The target is a hemerythrin-like domain-containing protein from Planctomycetota, possibly one domain of a longer chain.

Target sequence: MNDVPPLFTRVDISAGSAGPPARSSPAGDLSETNRLLQEMVAQQRRSCDLLTELLAQVSLQQRQRAAELKTWKEANPELATSCRRAAESLSKVHTEFLASIAQEAAENADDFTDSEYALGEFIDRYGPRLAHFNGVLQLFAQLGAPLPPSEASAEG

Starting design, a 92-residue minibinder: GSLSRRRRRRRARRLERKIELFERFSRRLTRLIRRYIDRNGPGNPATLETGRTIFIKALAAFAAVLEATDDIDELEDFFERILRQVRRLLQR

Predicted structure:
């Protein structure tokens, strides 16, 4: 009853249909299969070409953004330093807050296993604020990251 | 003991309040800068540069205060002082 054919067994094992041999010849079936395979190969090549173009555009955007950031840092060295110091300040506060959250979670572990509302309230309380704080922190860290050493020559 | 737990809870609430104040500051600052840019020509490069510079300096100033103190009243005072200075700079 549960006859699961061996993964799309389309092979005509139990003898073929009664068509005229020349009009339904195996050569004609193989010709159509070869045509479809050629189309599939062509579509795969097109898909690979499109992916290659997409990767090239992503790489170009990344290089353009890096160049723009470098130009901005060279034009605004004091502001970039301010971003770096701000990122350091925010990182210290972030670490202290995460430590306090971890301590609270450890102290309340039994409550979380006893009540779905306790865990949900804990996540809802801290999640959005952490996401925003971390977003601003990451922005300032990016803006304040030092230039590569070959770019660090002093202006004297 | 319970005194140690109570002290940790007070500190945790202060830290949570600091994070909330930072979020509120960031949002208020963004609103002021967006308003400035909209009034003064969002396509004008000089307006955009001024907005970016003031945003970074104000947010960095508040970040430094946030690290330096756990006193919420002091943080709220700096919150309002920095935003007042921003408003003056943006009015020209």
């Amino acid at each position: 009853m549960n006859d699961v054919p061996p993964l799309f067994t389309r092979v005509d094992i139990s003898a073929g249909s009664a068509g005229p041999p020349a009009r339904s010849s195996p050569a004609g079936d193989l010709s159509e299969t070869n045509r479809l395979l050629q189309e599939m190969v062509a579509q795969q090549r097109r898909s690979c070409d499109l992916l290659t173009e997409l990767l090239a555009q992503v790489s170009l955007q990344q290089r353009q953004r890096a160049a723009e950031l470098k130009t901005w840092k060279e034009a605004n060295p004091e502001l970039a330093t301010s971003c770096r110091r701000a990122a350091e300040s925010l990182s210290k506060v972030h670490t202290e807050f995460l430590a306090s959250i971890a301590q609270e979670a450890a102290e309340n572990a039994d409550d979380f296993t006893d009540s779905e509302y306790a865990l949900g309230e804990f996540i809802d309380r801290y999640g959005p604020r952490l996401a925003h704080f971390n977003g601003v922190l990451q922005l300032f860290a990016q803006l304040g990251a030092p230039l590569p050493p070959s770019e660090a020559s002093a202006e004297g | 003991g319970s005194l140690s737990r109570r002290r940790r809870r007070r500190r945790a609430r202060r830290l949570e309040r600091k994070i909330e104040l930072f979020e509120r500051f960031s949002r208020r600052l963004t609103r002021l800068i967006r308003r400035y840019i909209d009034r003064n020509g969002p396509g004008n490069p000089a307006t955009l540069e001024t907005g970016r510079t003031i945003f970074i300096k104000a947010l960095a100033a508040f970040a430094a205060v946030l690290e330096a103190t756990d006193d919420i009243d002091e943080l709220e005072d700096f919150f309002e002082r920095i935003l007042r200075q921003v408003r003056r700079l943006l009015q020209r």

The site is largely helical. Its nonpolar surface includes target Trp72, Leu79, Leu90, Phe97, Phe133, Val136 and Phe140, and its charged residues include Lys92, Glu96, Glu104, Glu107 and Arg129. The binder meets it with helix 1 and helix 2. None of these binders has been made or tested; structures and outcomes alike are computed. Below, swapped residues are always the binder's, and the partners they touch are the target's.

## Mutant 1

The swaps are Ala12 to Arg, Ser26 to Thr and Thr53 to Asn. Ala12 grazes Ser100, Ser26 hydrogen-bonds to His132, and Thr53 rests on Leu79.

In short, predicted binding improves, and this becomes the best design so far. Arg12 forms salt bridges with Glu104 and Glu107, Asn53 adds hydrogen bonds to Trp72 and Asn76, and Thr26 simply leans on His132. The new polar pairings plausibly help, though no swap is tested alone.

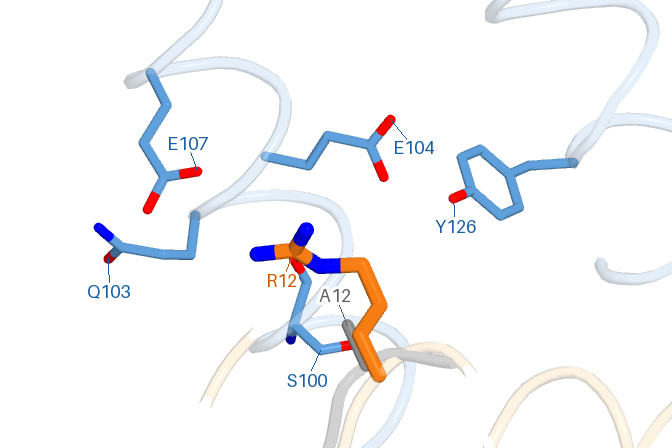
Ala12 to Arg near Ser100, Glu104 and Glu107, with the old side chain gray, the new one orange and target residues blue. Only one of the repeated predictions is pictured each time, with dashes for its possible hydrogen bonds; some don't hold up in repeat predictions, and the text doesn't count them.

## Mutant 2

Arg11 to Tyr, Glu16 to Leu and Ala60 to Leu come next. Arg11 pairs with Glu96, Glu16 with Arg125 and Arg129, and Ala60 touches Phe140.

This mutant is predicted to bind far more loosely than the best design so far. Tyr11 hydrogen-bonds to Glu96, Leu16 lies against Phe97 and Tyr126, and Leu60 reaches Leu79, Ser82 and Cys83. The added packing apparently cannot repay the lost salt bridges.

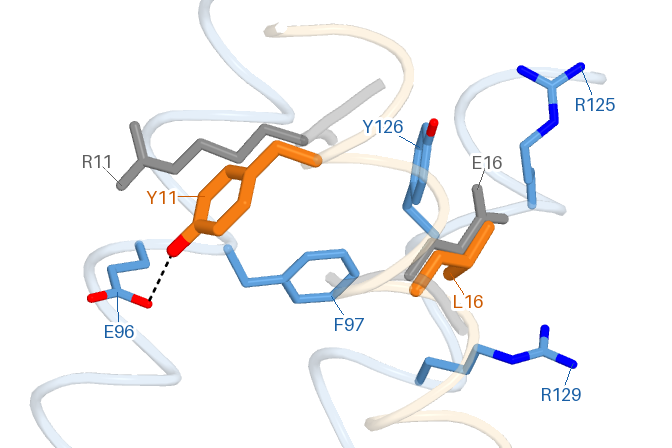
Glu16 to Leu and Arg11 to Tyr, with Glu96, Phe97, Arg125 and Arg129.

## Mutant 3

This set is Arg12 to Asn, Leu15 to Arg, Ile19 to Glu and Glu67 to Gln. Arg12 pairs with Glu104 and Glu107, Leu15 and Ile19 cover Phe97, and Glu67 engages Ser89 and Lys92.

Against the best design so far, it falls far short in predicted binding. No reliable pose emerges. Placing charges against the ring of Phe97 may be costly.

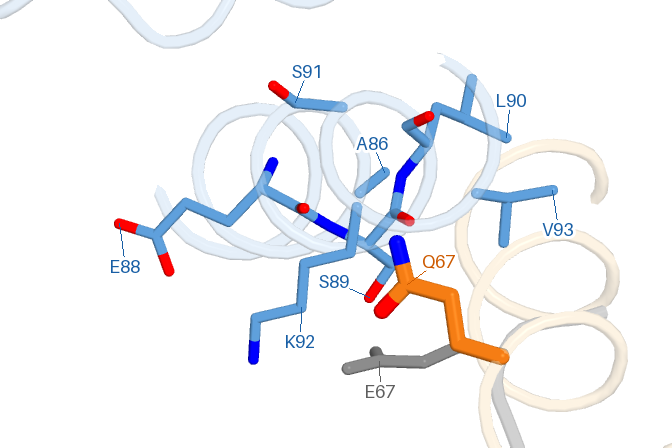
Glu67 to Gln, overlaid on the earlier pose, near Ser89 and Lys92.

## Mutant 4

Here the swaps are Arg12 to Leu, Glu16 to Arg and Asn53 to Gly. The old residues bond to Glu104 and Glu107, Arg125 and Arg129, and Trp72 and Asn76, respectively.

The predicted result is much weaker binding. Leu12 settles against Phe97, Ile101 and Tyr126, Arg16 lies beside Arg125, and Gly53 scarcely reaches Leu79. Losing complementary charges and bringing arginines together probably outweighs the nonpolar gain.

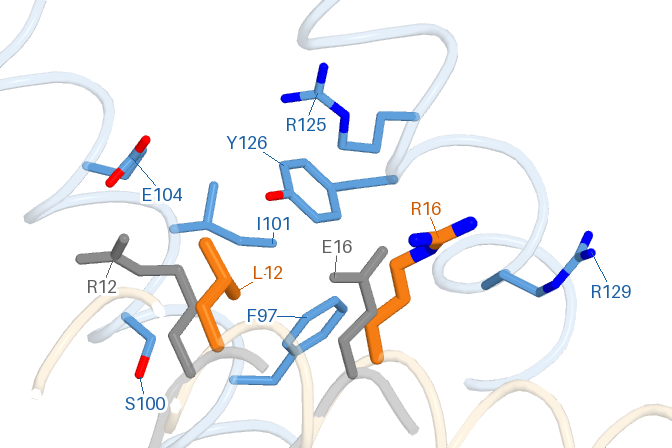
Arg12 to Leu and Glu16 to Arg, with Phe97, Glu104, Arg125 and Tyr126.

## Mutant 5

Glu20 to Lys joins Phe22 to Ala and Asn53 to His. Glu20 rests on Arg129, Phe22 contacts Leu90, His132, Phe133 and Val136, and Asn53 bonds to Trp72 and Asn76.

Binding is predicted to be far looser, with no trustworthy pose. Alanine may leave a hollow over the nonpolar surface, and Lys20 may repel Arg129.

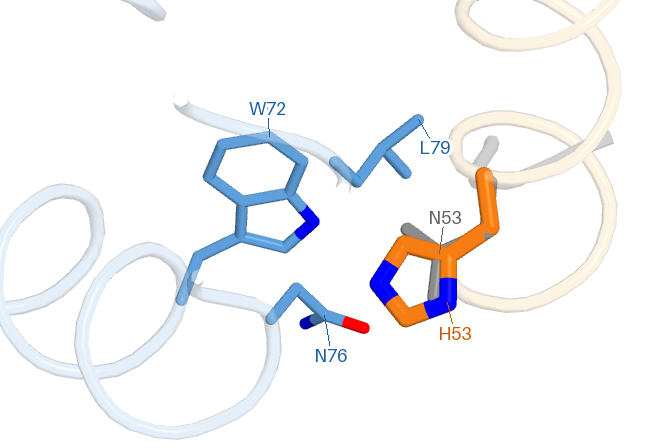
Asn53 to His, overlaid on the earlier pose, beside Trp72, Asn76 and Leu79.

## Mutant 6

The swaps are Arg11 to Glu, Arg12 to His, Leu15 to Asp and Arg52 to Met. Arg11 and Arg12 pair with target glutamates, Leu15 touches Glu96 and Phe97, and Arg52 brushes Trp72.

In prediction, this mutant trails the best design so far by a wide margin. Glu11 and Met52 make no lasting contact, His12 hydrogen-bonds to Ser100, Glu104 and Tyr126, and Asp15 meets Phe97. Helix 1 has probably become too acidic for this acidic stretch of target.

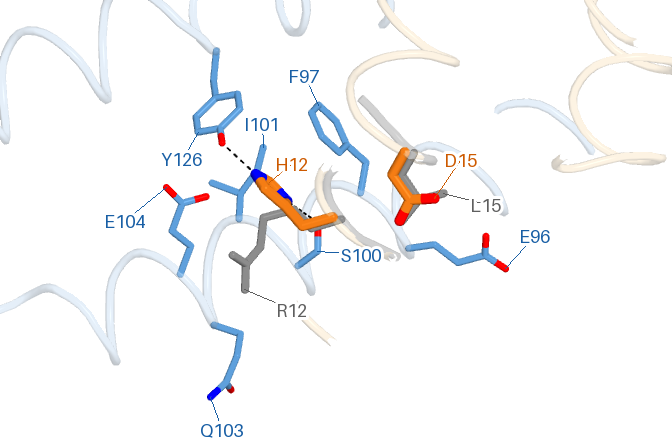
Arg12 to His and Leu15 to Asp, with Glu96, Phe97, Ser100 and Glu104.

## Mutant 7

Next come Glu20 to Asp, Asn53 to Lys, Ala60 to Met and Ala63 to Glu. Glu20 touches Arg129, Asn53 bonds to Trp72 and Asn76, Ala60 faces Phe140, and Ala63 sits against Ala86 and Leu90.

The computed outlook is for much poorer binding, and the pose is unresolved. Longer side chains at the alanine positions could hold helix 2 away from the target.

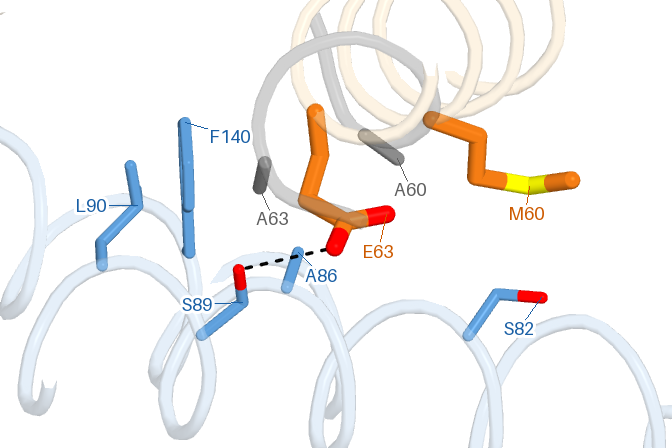
Ala63 to Glu and Ala60 to Met, with Ala86, Leu90 and Phe140.

## Mutant 8

This mutant combines Arg12 to Leu, Glu16 to Trp, Glu20 to Tyr and Glu23 to Leu. Arg12 pairs with Glu104 and Glu107, while the old glutamates all meet Arg129.

It is expected to bind more loosely. Leu12 and Trp16 contact Phe97, Tyr20 lies on Arg129, Leu23 reaches Phe133, and binder Arg9 picks up a salt bridge to Glu104. Nonpolar contact seems an incomplete substitute for the original charge pairs.

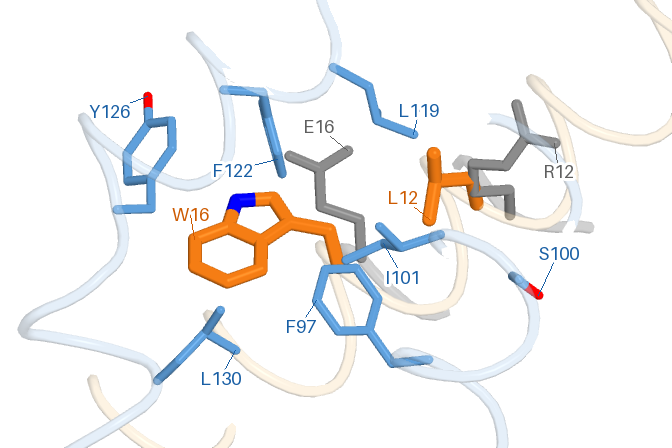
Glu16 to Trp and Arg12 to Leu, with Phe97, Ile101, Tyr126 and Leu130.

## Mutant 9

The swaps are Leu15 to Ile, Ile19 to Leu, Glu23 to Asp and Glu67 to Met. Leu15 and Ile19 share Phe97, Glu23 pairs with Arg129, and Glu67 with Lys92.

Its computed binding stands far below that of the best design so far. No dependable pose is found, so contacts cannot explain the drop. Most of these swaps preserve chemistry, which suggests that shape matters.

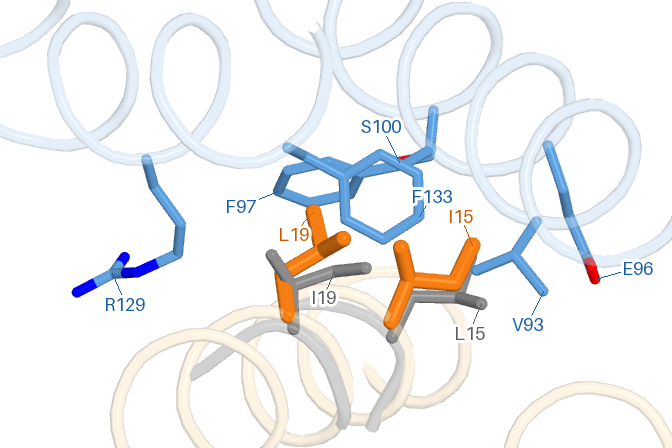
Ile19 to Leu and Leu15 to Ile, overlaid on the earlier pose, near Phe97 and Phe133.

## Mutant 10

Arg12 to Asp comes with Arg52 to Gly and Ala64 to Asn. Arg12 pairs with Glu104 and Glu107; Arg52 and Ala64 only skim Trp72 and Ser89, respectively.

Put briefly, predicted binding weakens. Asp12 hydrogen-bonds to Ser100, Gly52 has no steady partner, and Asn64 bonds to Ser89 as binder Glu67 loses its own bond there. Reversing the charge beside the target glutamates is a likely cost.

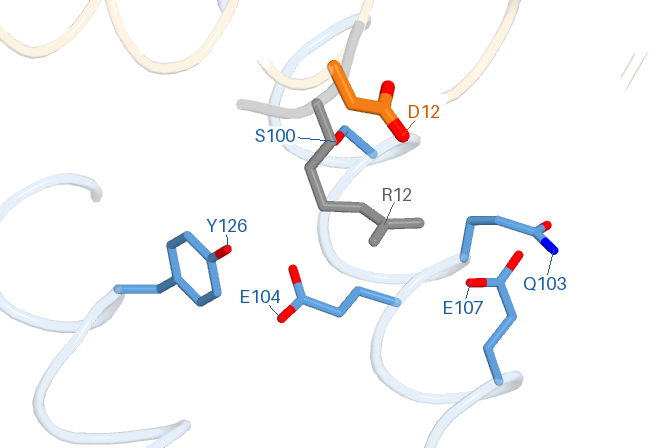
Arg12 to Asp, with Ser100, Glu104 and Glu107.

## Mutant 11

The set is Glu20 to Arg, Asn53 to Leu, Leu66 to Ile and Glu67 to Asp. Glu20 touches Arg129, Asn53 bonds to Trp72 and Asn76, Leu66 spans Val93 and Phe133, and Glu67 engages Ser89 and Lys92.

This mutant is probably far looser in the modelled complex. Arg20 crowds Arg129, Leu53 merely rests on Trp72, Ile66 loses Val93, and Asp67 keeps Lys92 but not Ser89. Repulsion and lost hydrogen bonds may both contribute.

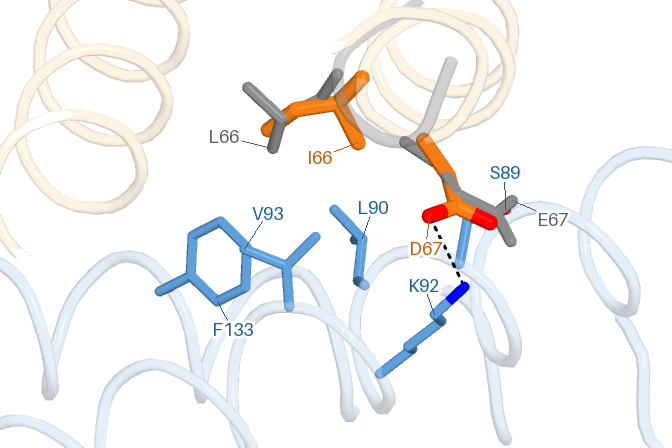
Glu67 to Asp and Leu66 to Ile, with Ser89, Lys92, Val93 and Phe133.

## Mutant 12

Here are Glu23 to Lys, Ala63 to Ile, Ala64 to Arg and Leu66 to Ile. Glu23 pairs with Arg129, Ala63 touches Ala86 and Leu90, Ala64 grazes Ser89, and Leu66 contacts Val93 and Phe133.

It greatly underperforms the best design so far in predicted binding, and has no convincing pose. Bulk may obstruct helix 2, while Lys23 would bring positive charge toward Arg129.

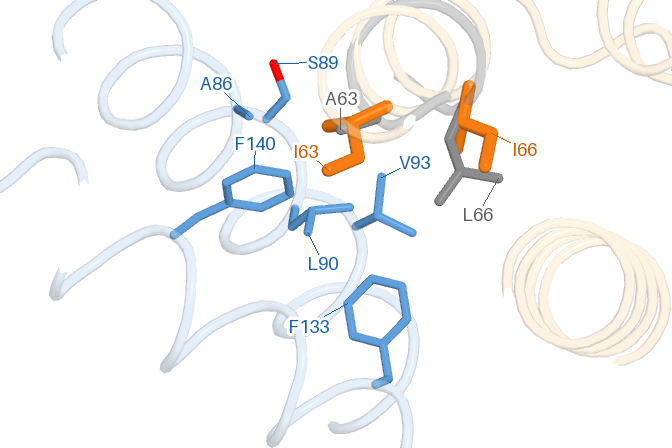
Ala63 to Ile and Leu66 to Ile, overlaid on the earlier pose, near Ala86, Leu90 and Val93.

## Mutant 13

The swaps are Arg5 to Asn, Leu15 to Ile, Ile19 to Thr and Glu23 to Pro. Arg5 barely reaches Glu107, Leu15 and Ile19 cover Phe97, and Glu23 pairs with Arg129.

In brief, expected binding is much worse. Asn5 has no stable contact, Ile15 keeps the same partners, and Thr19 hydrogen-bonds to Arg129, which loses its salt bridges to the binder. Pro23 touches Arg129 and His132 but may distort helix 1.

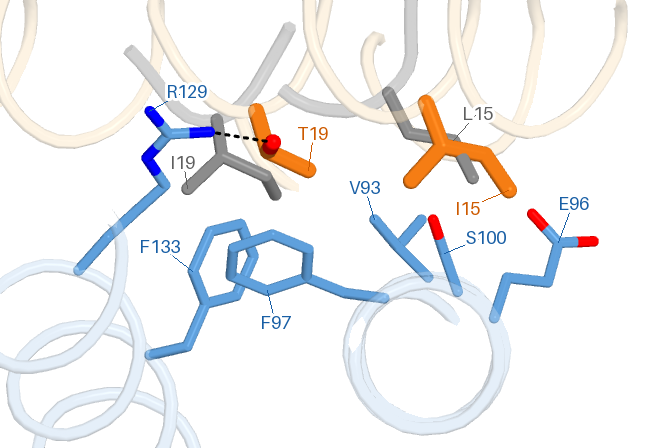
Ile19 to Thr and Leu15 to Ile, with Phe97, Arg129 and Phe133.

## Mutant 14

This set is Glu16 to Asp, Ile19 to Ala, Phe22 to Leu and Glu67 to Gly. Glu16 pairs with Arg125 and Arg129, Ile19 and Phe22 share Phe133, and Glu67 engages Ser89 and Lys92.

Binding is predicted to be tighter, making this the best design so far. Asp16 keeps a salt bridge to Arg129, Ala19 touches Phe97, and Leu22 covers His132, Phe133 and Val136. The backbone at binder Ala63, Ala64 and Gly67 now hydrogen-bonds to Ser89. Smaller side chains may together allow a closer fit, offsetting lost bonds to Lys92, Arg125 and Asn76.

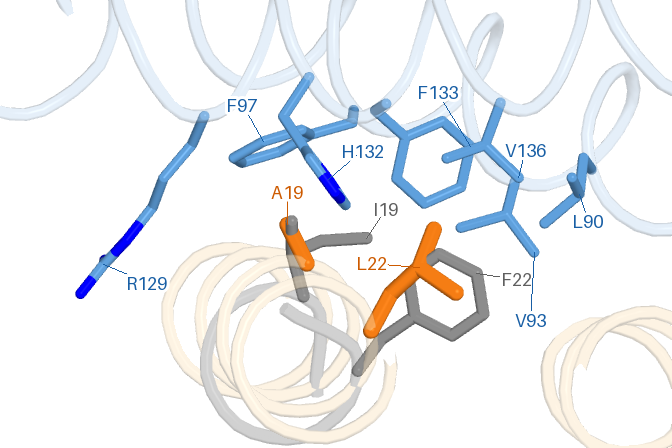
Phe22 to Leu and Ile19 to Ala, with Phe97, His132, Phe133 and Val136.

## Mutant 15

Leu15 to Ile joins Glu23 to Thr and Asn53 to Asp. Leu15 touches Glu96 and Phe97, Glu23 rests on His132, and Asn53 bonds to Trp72 and contacts Leu79.

Predicted binding falls far below that of the best design so far. Ile15 and Thr23 keep the same partners, but Asp53 only skims Trp72 and Leu79, and binder Asp16 loses packing against Phe97 and Arg129. Those losses may explain part of the drop.

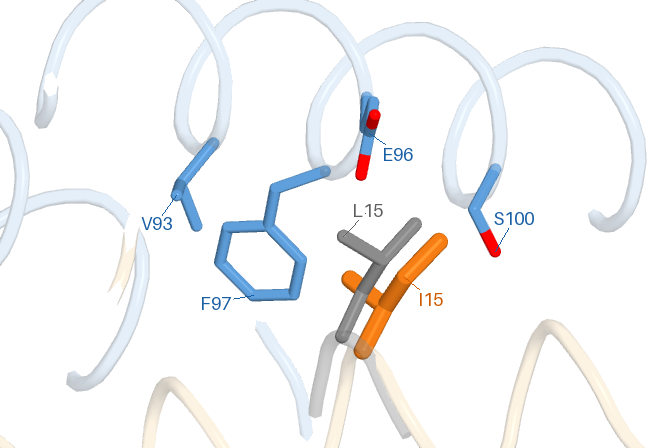
Leu15 to Ile, with Val93, Glu96, Phe97 and Ser100.

## What this target wants

The best design overall is mutant 14, which also carries the swaps of mutant 1. It is predicted to bind better than the start, with a confidently modelled interface.

Final sequence: GSLSRRRRRRRRRRLDRKAELLERFTRRLTRLIRRYIDRNGPGNPATLETGRNIFIKALAAFAAVLGATDDIDELEDFFERILRQVRRLLQR

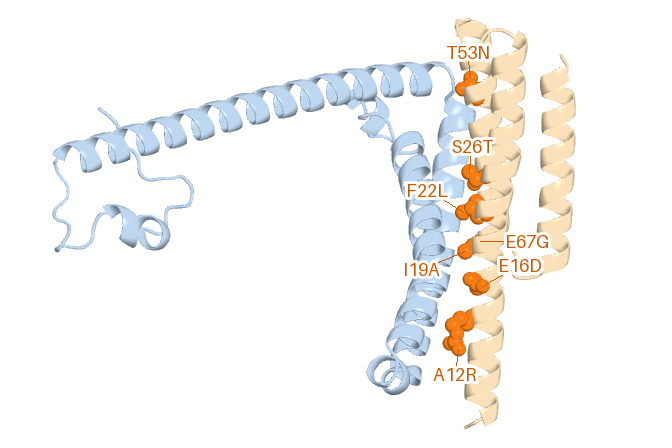
The final complex, target pale blue and binder pale orange, with side chains that differ from the start as orange spheres.

Because swaps always come in groups, preferences at single positions are inferences. On helix 1, the predictions favor matched charges: binder Arg8, Arg11 and Arg12 against target Glu107, Glu96 and Glu104, and an acid at binder position 16 against target Arg129. Nonpolar contact comes from binder Leu15 and Ala19 on target Phe97, and binder Leu22 on target Phe133 and Val136.

On helix 2, they favor binder Asn53 beside target Trp72, with binder Ile56 and Leu59 covering target Leu79 and Phe140. Small residues at binder positions 60, 63, 64 and 67 appear to suit a close approach, with the backbone reaching target Ser89.

The predictions disfavor positive charge facing target Arg129, acids facing the target glutamates, bulk at those small helix 2 positions, and trading the charge pairs of helix 1 for nonpolar packing. Even isoleucine at binder position 15 appears only in mutants with much weaker predicted binding.